# An antibody Fv against an HMA domain, swap by swap

Our target was an HMA domain-containing protein from Actinomycetota, possibly just one domain of the full protein. The site spanned two helices and the neighbouring loops and strand.

The target sequence: MATSTYTVTGMTCGHCVASVRQEIGKIDGVTSVDVDLASGRVQVESAAPLAAADVAAAVDEAGYQVAS

The starting Fv: VH: QVQLVESGGGVVRPGRSLRLSCAASGFTSRVGSDNWVRQAPGKGLEWVAYILGGDDRIYYRDSVKGRFTISRDDSKNTLYLQMNSLRTEDTAVYYCARDYLGEDVPPSEQLVEVVWGLGTTVTVSS VL: DIVMTQSPLSLSVTPGEPASISCRSSQSLLRKKKYNMLDWYLQKPGHSPQLLIYLASNRASGVPDRFSGSGSGTEYTLKISRVEAEDVGVYYCMQLFQFPYTFGQGTKLEIK

Predicted starting complex, target first:
């Protein structure tokens, strides 16, 4: 099990969070996506370490950007 | 059970001020965006103001900008709307609404919830 | 501002029959060619609004499956497959694509 943390910018409401969770959740091995709307902090748990590029692509697909 | 309860409405003359409160209860530590929405008698819904993350992310409809101030006090779990220079067209029932995420859902699923208060009535008349 | 236009503004339906309400936006509500930033609300007589459908097509918690949402871009539809007495009220679409958030005019649903 691996845990990774990202900062996502541009989210304004629960709808945004739902979209980000959905796209990251499509990545193989993701078991948990926890989003704090106010700070933009996203914590991802997965069976194996994720490639940061895959997470960034998922966030971009949802319409937002990874800041870190 | 999550709940929002508005208070502070009343009858005032044009040019006066009112401060609305929206007390939140039953929410976990996850805080979504807060909004004020109003409904004039016999009319539809009209969005008024939005706040997220303290003071950094605040938006208003143009007709209230400069007159109304939205704010939050996290220690009291309360949302406020300070309404200055009130006009007859501000007459409405004012609702607070909060979006938030449902708990215990798989990461690939969407679960958005929005809770509304019961509303508080503001009447501005001569 | 994004203008939301509902049609019809009033609808009278025999119980058990279907109903359909449309909502048109003055510009696309589609984010990233995938997410339609459009909610449907019901305001029952004497009550505050309640969420029915979010992101155009997802039913909110506790909403019966006779309610469905569809559409993309600038045109959206709420359907009720079999109208029941408890469905009476005013239906609003709302865009969350950009500030200011805006609602449609509302559609009053009545039982005849």
């Amino acid at each position: 099990m691996a845990t990774s943390t990202y900062t996502v910018t541009g989210m304004t409401c629960g709808h945004c969070v739902a979209s980000v969770r959905q796209e990251i959740g499509k990545i193989d091995g993701v078991t948990s996506v926890d989003v704090d709307l106010a700070s933009g902090r996203v914590q991802v748990e997965s069976a194996a370490p994720l490639a940061a590029a895959d997470v960034a692509a998922a966030v971009d697909e949802a319409g937002y950007q990874v800041a870190s | 059970q999550v709940q929002l309860v508005e208070s502070g409405g009343g009858v005032v003359r044009p040019g006066r001020s009112l401060r609305l409160s929206c007390a939140a209860s039953g929410f976990t530590s996850r805080v979504g965006s807060d909004n004020w929405v109003r409904q004039a008698p016999g009319k539809g819904l009209e969005w008024v103001a939005y706040i997220l993350g303290g003071d950094d992310r605040i938006y208003y409809r143009d007709s209230v900008k400069g007159r109304f101030t939205i704010s939050r006090d996290d220690s009291k779990n309360t949302l406020y709307l300070q309404m200055n220079s009130l006009r007859t067209e501000d007459t409405a029932v004012y609702y607070c609404a909060r979006d938030y995420l449902g708990e215990d859902v798989p990461p690939s699923e969407q679960l958005v919830e929005v809770v509304w208060g019961l509303g508080t009535t503001v009447t501005v008349s001569s | 501002d994004i203008v939301m236009t509902q049609s019809p503004l009033s609808l009278s339906v025999t119980p058990g029959e279907p109903a359909s309400i449309s909502c048109r936006s003055s510009q696309s509500l589609l984010r990233k060619k995938k997410y339609n930033m459009l909610d449907w609300y019901l305001q029952k007589p004497g009550h505050s609004p309640q969420l029915l459908i979010y992101l155009a097509s997802n039913r909110a918690s506790g909403v019966p499956d006779r309610f469905s949402g569809s559409g993309s871009g600038t045109e959206y539809t709420l359907k009720i497959s079999r109208v029941e007495a408890e469905d009476v009220g005013v239906y609003y679409c709302m865009q969350l694509f950009q500030f200011p958030y805006t609602f449609g005019q509302g559609t009053k649903l009545e039982i005849k």

Every structure and binding outcome here was predicted by computer, and none was measured. Numbering runs sequentially along each chain. I'll mark binder residues VH or VL, leave target residues unmarked, and call the best design so far the baseline.

## 1. VL p.Arg31Lys

We began in CDR-L1, where VL Arg31 lay against Tyr64 and hydrogen-bonded to it. The predicted verdict on lysine was neutral, so the baseline stayed. Lysine touched Gly63 and Tyr64 without that bond, suggesting the bond was dispensable.

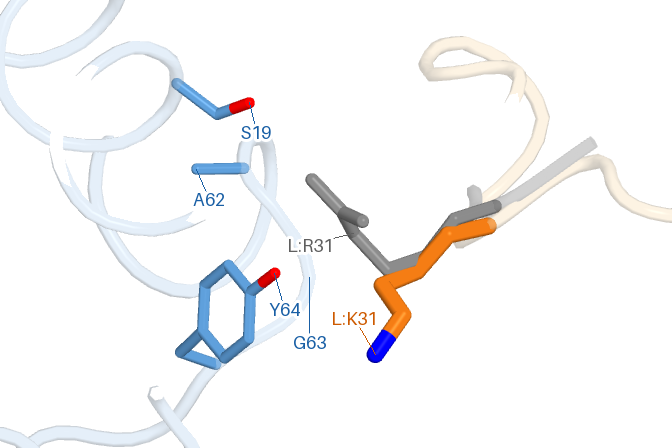
VL p.Arg31Lys, old side chain gray and new orange, with target Ser19, Ala62, Gly63 and Tyr64 in blue. In every panel, a dashed line is a polar contact in that particular model; the description keeps to bonds found in a majority of the models.

## 2. VL p.Met37Ile

In the same loop, VL Met37 only grazed Cys13 and His15. With isoleucine, binding was expected to persist unchanged, and the swap was set aside. Isoleucine made no lasting contact, but there was probably little to lose.

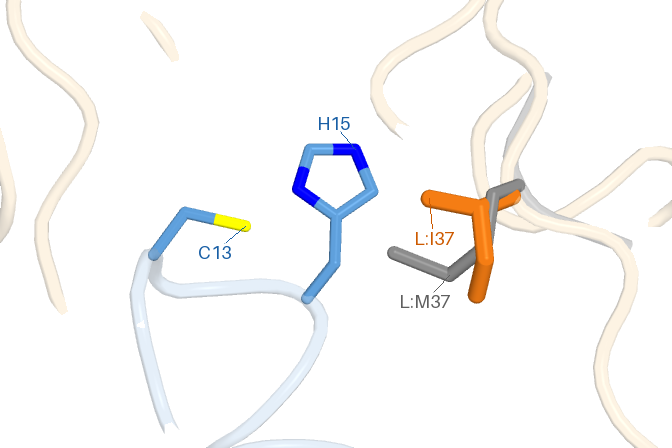
VL p.Met37Ile beside Cys13 and His15.

## 3. VL p.Tyr35His

VL Tyr35, also in CDR-L1, rested on Ser19, Glu23 and Ala62, hydrogen-bonding to Glu23. Predicted affinity with histidine stood level with the baseline, which remained. The smaller ring kept that bond and the packing against Ser19 and Ala62, so either polar ring apparently served.

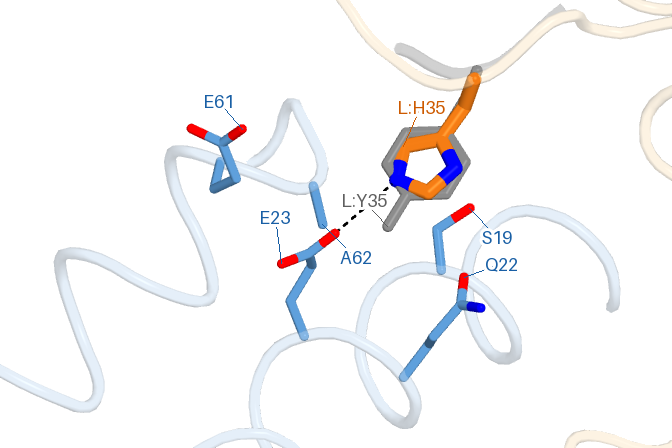
VL p.Tyr35His with Ser19, Gln22, Glu23, Glu61 and Ala62.

## 4. VH p.Leu52Ile + VH p.Val112Glu

VH Leu52 in CDR-H2 touched Thr12, Leu37 and Ala38, while VH Val112 in CDR-H3 touched His15. This mutant's complex was predicted to form about as readily, and neither swap was kept. Isoleucine held only Leu37, whereas glutamate met Gly14 and His15 and hydrogen-bonded to the latter. A loss and a gain may have cancelled.

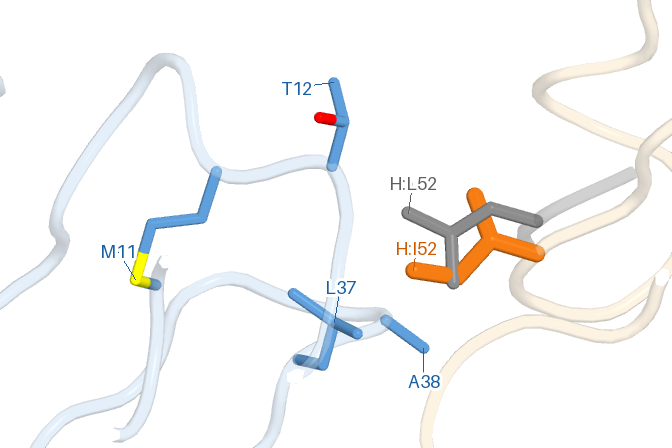
VH p.Leu52Ile with Met11, Thr12, Leu37 and Ala38.

## 5. VH p.Ser108His

VH Ser108 in CDR-H3 brushed Gln22 and Gly25. Swapped into the baseline, histidine hardly altered modelled binding, so serine stayed. The ring settled against Gly25, presumably too small a contact to matter.

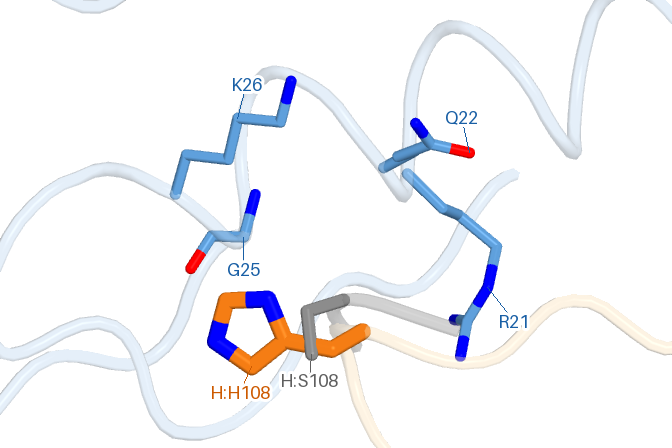
VH p.Ser108His near Arg21, Gln22, Gly25 and Lys26.

## 6. VH p.Leu101Ala

VH Leu101 in CDR-H3 leaned on Val17 and Arg21. The alanine mutant came out as an improved binder in the prediction and became the baseline. Its methyl group sat against Gly14, Val17 and Ala18. My reading is that a smaller side chain let the loop fit this helix more closely.

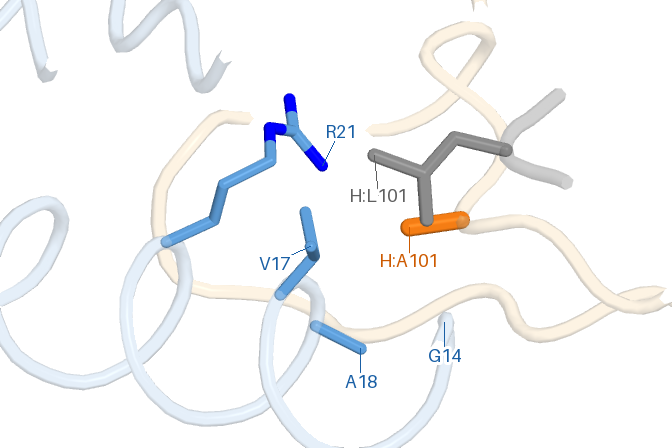
VH p.Leu101Ala with Gly14, Val17, Ala18 and Arg21.

## 7. VH p.Asp99Val

Nearby in CDR-H3, VH Asp99 touched Cys13 and hydrogen-bonded to the Gly14 backbone. The computed verdict on valine was a loss, and it was dropped. Valine only skimmed Gly14 and His15. Backbone amides at the start of a helix welcome a well-placed acceptor, which aspartate probably supplied.

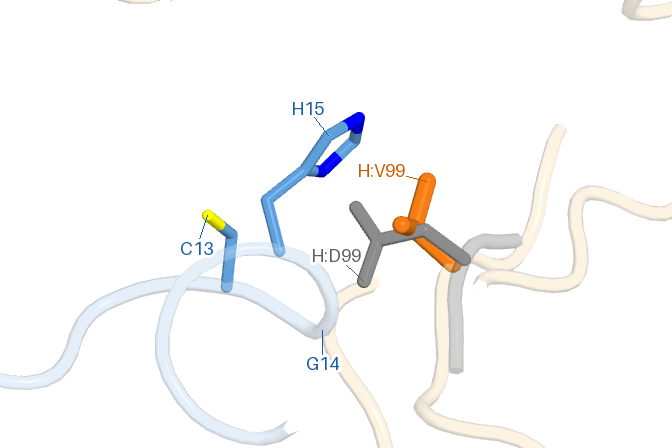
VH p.Asp99Val beside Cys13, Gly14 and His15.

## 8. VL p.Leu96Ile

Over in CDR-L3, VL Leu96 pressed against His15. With isoleucine, binding was expected to hold steady, and the baseline stood. The His15 contact survived, so the two hydrophobic isomers seemed interchangeable here.

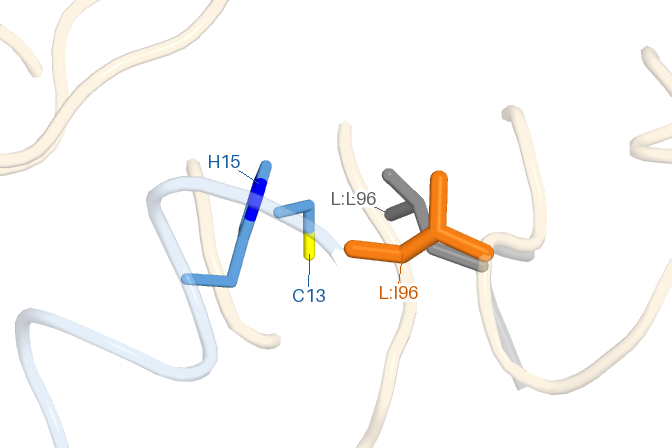
VL p.Leu96Ile near Cys13 and His15.

## 9. VH p.Asp99Glu

This swap added a methylene to VH Asp99, the partner of Cys13 and Gly14. Predicted affinity fell below the baseline's, so aspartate stayed. Glutamate actually made more hydrogen bonds, reaching the Gly14 and His15 backbones and the His15 side chain. But VH Tyr50 lost its packing on Thr12, VH Arg57 its bond to the Ala38 backbone, and VL Lys32 its packing on Asp60. The extra length may have shifted the surrounding fit.

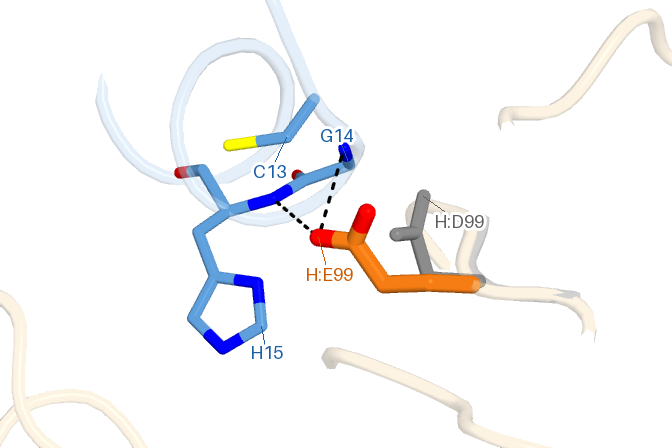
VH p.Asp99Glu with Cys13, Gly14 and His15.

## 10. VH p.Gln110Leu + VL p.Lys34Arg

VH Gln110 in CDR-H3 lay on Ala18 and Gln22, hydrogen-bonding to the latter. VL Lys34 in CDR-L1 formed salt bridges with Glu23 and Glu61, close to the like-charged Lys26. With both swaps, the complex was predicted to form more readily, giving us a new baseline.

Leucine kept the packing without the bond, and the VH Ser108 backbone now bonded to Gln22. Arginine bridged only to Glu23, still near Lys26. Hydrophobic cover over Ala18 may have helped, but we can't credit either swap alone.

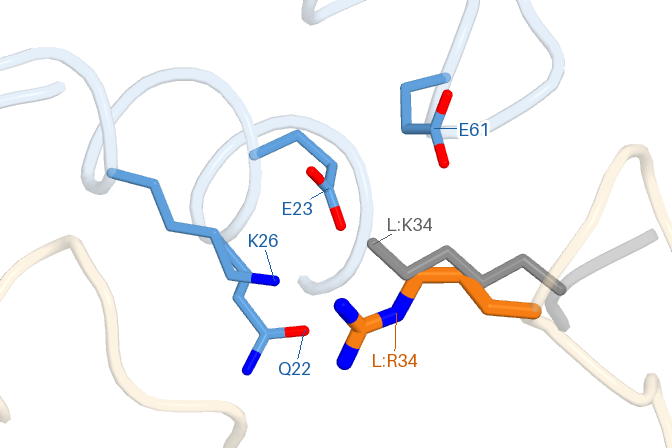
VL p.Lys34Arg with Gln22, Glu23, Lys26 and Glu61.

## 11. VH p.Asp99Glu

On this baseline, VH Asp99 still met Cys13 and the Gly14 backbone. Swapped in here, glutamate severely impaired predicted binding and was discarded. It again added bonds to His15, while VH Gly102 lost its backbone bond to Arg21, which bonded to VH Val105 and VH Pro106 instead. Extra hydrogen bonds apparently couldn't compensate for the longer reach.

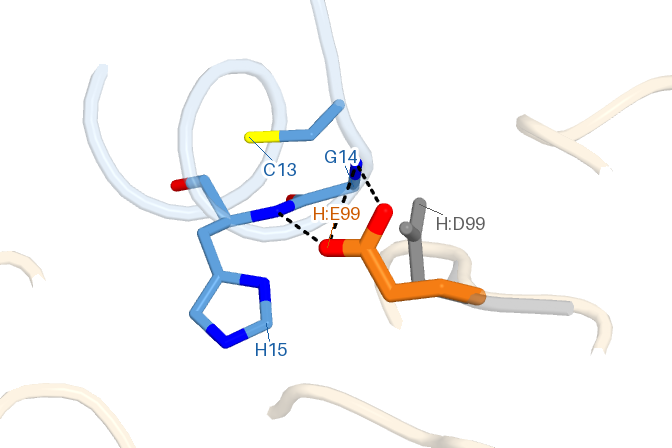
VH p.Asp99Glu alongside Cys13, Gly14 and His15.

## 12. VH p.Gly32Leu + VH p.Tyr100Leu

VH Gly32 in CDR-H1 scarcely reached Leu37, and VH Tyr100 in CDR-H3 grazed Gly14. This mutant was predicted to be a greatly impaired binder and went no further. VH Leu32 met Val17 and Leu37, while VH Leu100 found no stable partner. Packing disappeared between VH Tyr50 and Thr12, VH Asp99 and Cys13, and VH Ala101 and Val17. Either added bulk or the missing ring could have disturbed the loops.

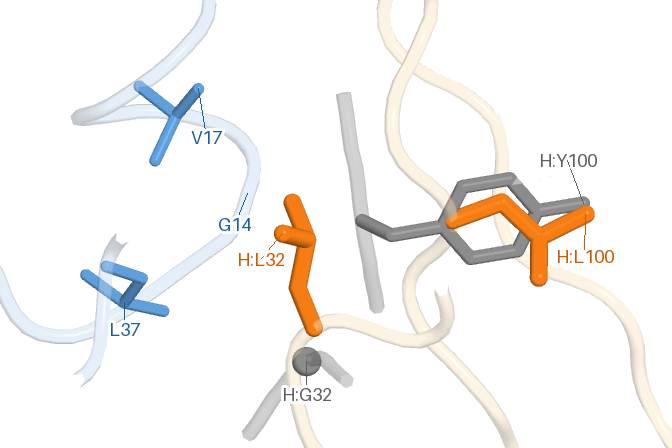
VH p.Gly32Leu + VH p.Tyr100Leu with Gly14, Val17 and Leu37.

## 13. VH p.Leu52Phe

By now, VH Leu52 rested on Thr12 and Leu37. The predicted verdict on phenylalanine was a large loss, so leucine stayed. The ring touched Leu37 and Ala38, and distant contacts shifted, with VH Ser108 losing its bond to Gln22. Since isoleucine had been tolerated in a pair, I suspect the ring was too bulky.

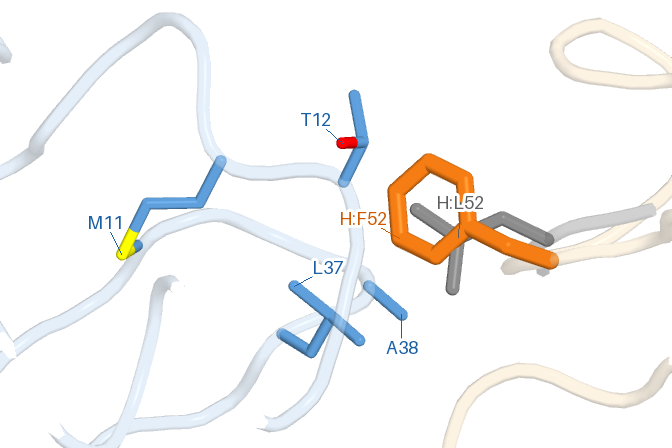
VH p.Leu52Phe near Met11, Thr12, Leu37 and Ala38.

## 14. VH p.Asp99Tyr

Here a ring replaced VH Asp99 at its contact with Cys13 and Gly14. Binding was expected to weaken sharply, and the baseline held. Tyrosine lay against His15 without the Gly14 bond, again pointing to a preference for a short carboxylate.

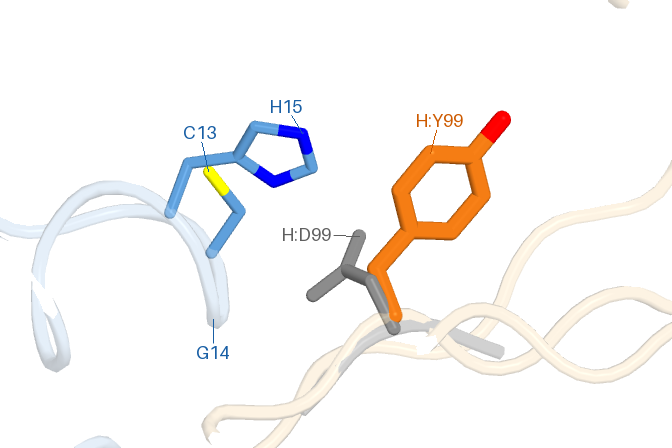
VH p.Asp99Tyr beside Cys13, Gly14 and His15.

## 15. VH p.Tyr100Phe + VH p.Gly102Thr

In CDR-H3, VH Tyr100 brushed Gly14, and the VH Gly102 backbone hydrogen-bonded to Arg21. Computed affinity after both swaps stood far below the baseline's, and neither was kept. Phenylalanine still brushed Gly14, but threonine lost the Arg21 bond. The loop may have needed glycine's flexibility, though we can't rule out the missing tyrosine hydroxyl.

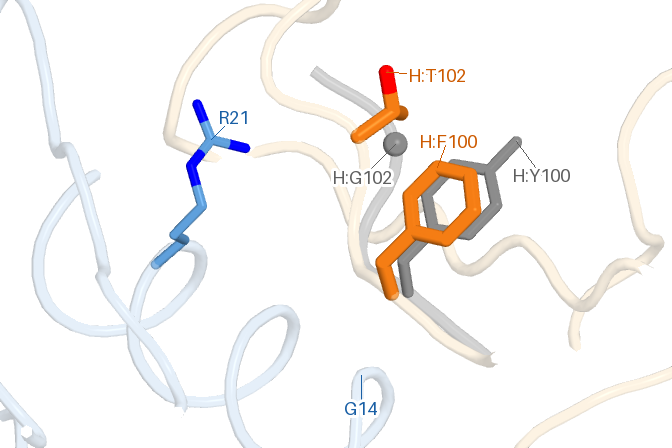
VH p.Tyr100Phe + VH p.Gly102Thr with Gly14 and Arg21.

## 16. VL p.Lys32Gly

VL Lys32 in CDR-L1 lay against Asp60 and Glu61, forming a salt bridge with Asp60. With glycine, the complex was predicted to form far more readily, and this became the baseline. Glycine itself made only faint contact, and VL Arg31 lost its bond to Tyr64. However, VL Lys33 now packed against Glu61, with a hydrogen bond joining their backbones. Glycine plausibly freed the loop to settle there.

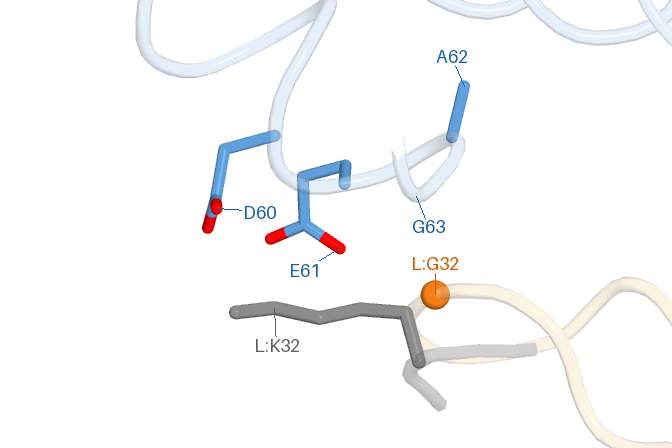
VL p.Lys32Gly near Asp60, Glu61, Ala62 and Gly63.

## 17. VH p.Leu111Trp

VH Leu111 in CDR-H3 only skimmed Ala18 and Arg21. Swapping in tryptophan left modelled binding about the same, and the baseline stayed. The ring made equally faint contact, suggesting this position lay mostly outside the interface.

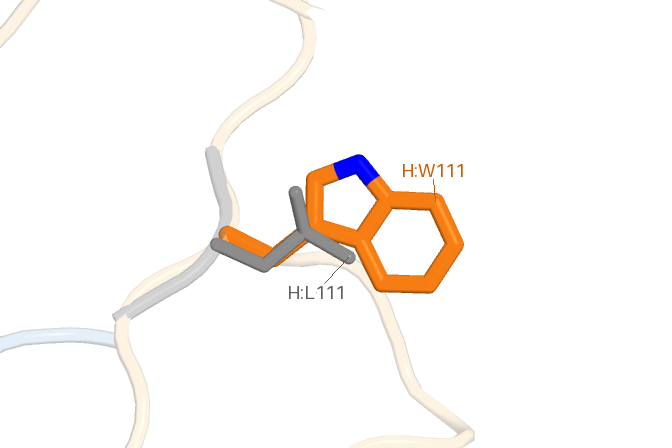
VH p.Leu111Trp, with no target residue close enough to draw.

## What this target wants

The best design carried VH p.Leu101Ala + VH p.Gln110Leu + VL p.Lys32Gly + VL p.Lys34Arg. It was predicted to bind far better than the start, with a confidently modelled interface.

Its sequence: VH: QVQLVESGGGVVRPGRSLRLSCAASGFTSRVGSDNWVRQAPGKGLEWVAYILGGDDRIYYRDSVKGRFTISRDDSKNTLYLQMNSLRTEDTAVYYCARDYAGEDVPPSELLVEVVWGLGTTVTVSS VL: DIVMTQSPLSLSVTPGEPASISCRSSQSLLRGKRYNMLDWYLQKPGHSPQLLIYLASNRASGVPDRFSGSGSGTEYTLKISRVEAEDVGVYYCMQLFQFPYTFGQGTKLEIK

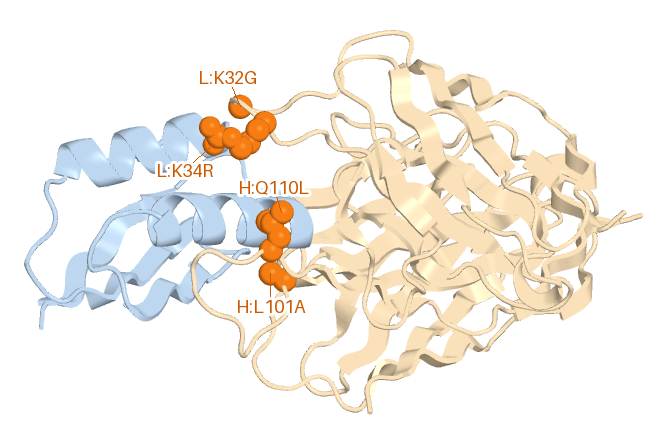
The whole final complex, target pale blue and binder pale orange, with side chains that differ from the start as orange spheres.

So what should you take home? At the start of the first helix, the predictions favored a short carboxylate, VH Asp99, on the Gly14 backbone. Further along, they favored small VH Ala101 against Val17 and Ala18, and hydrophobic VH Leu110 together with cationic VL Arg34, which bridged Glu23 and Glu61 in the final model. In CDR-L1, they preferred flexible VL Gly32 and accepted either polar ring at VL position 35.

Around these, His15 was bonded by VL Asp39 and flanked by aliphatic VH Val112, VL Leu55 and VL Leu96, while VH Tyr50 and VH Arg57 bonded to the target's loop backbones. Most of those positions were never varied, so their preferences remain open.

The predictions argued against replacing VH Asp99, even with glutamate, against phenylalanine in place of aliphatic VH Leu52, and against the paired swaps that replaced VH Tyr100 along with VH Gly32 or VH Gly102. Overall, they seemed to favor loops that fit closely over side chains that merely added contacts.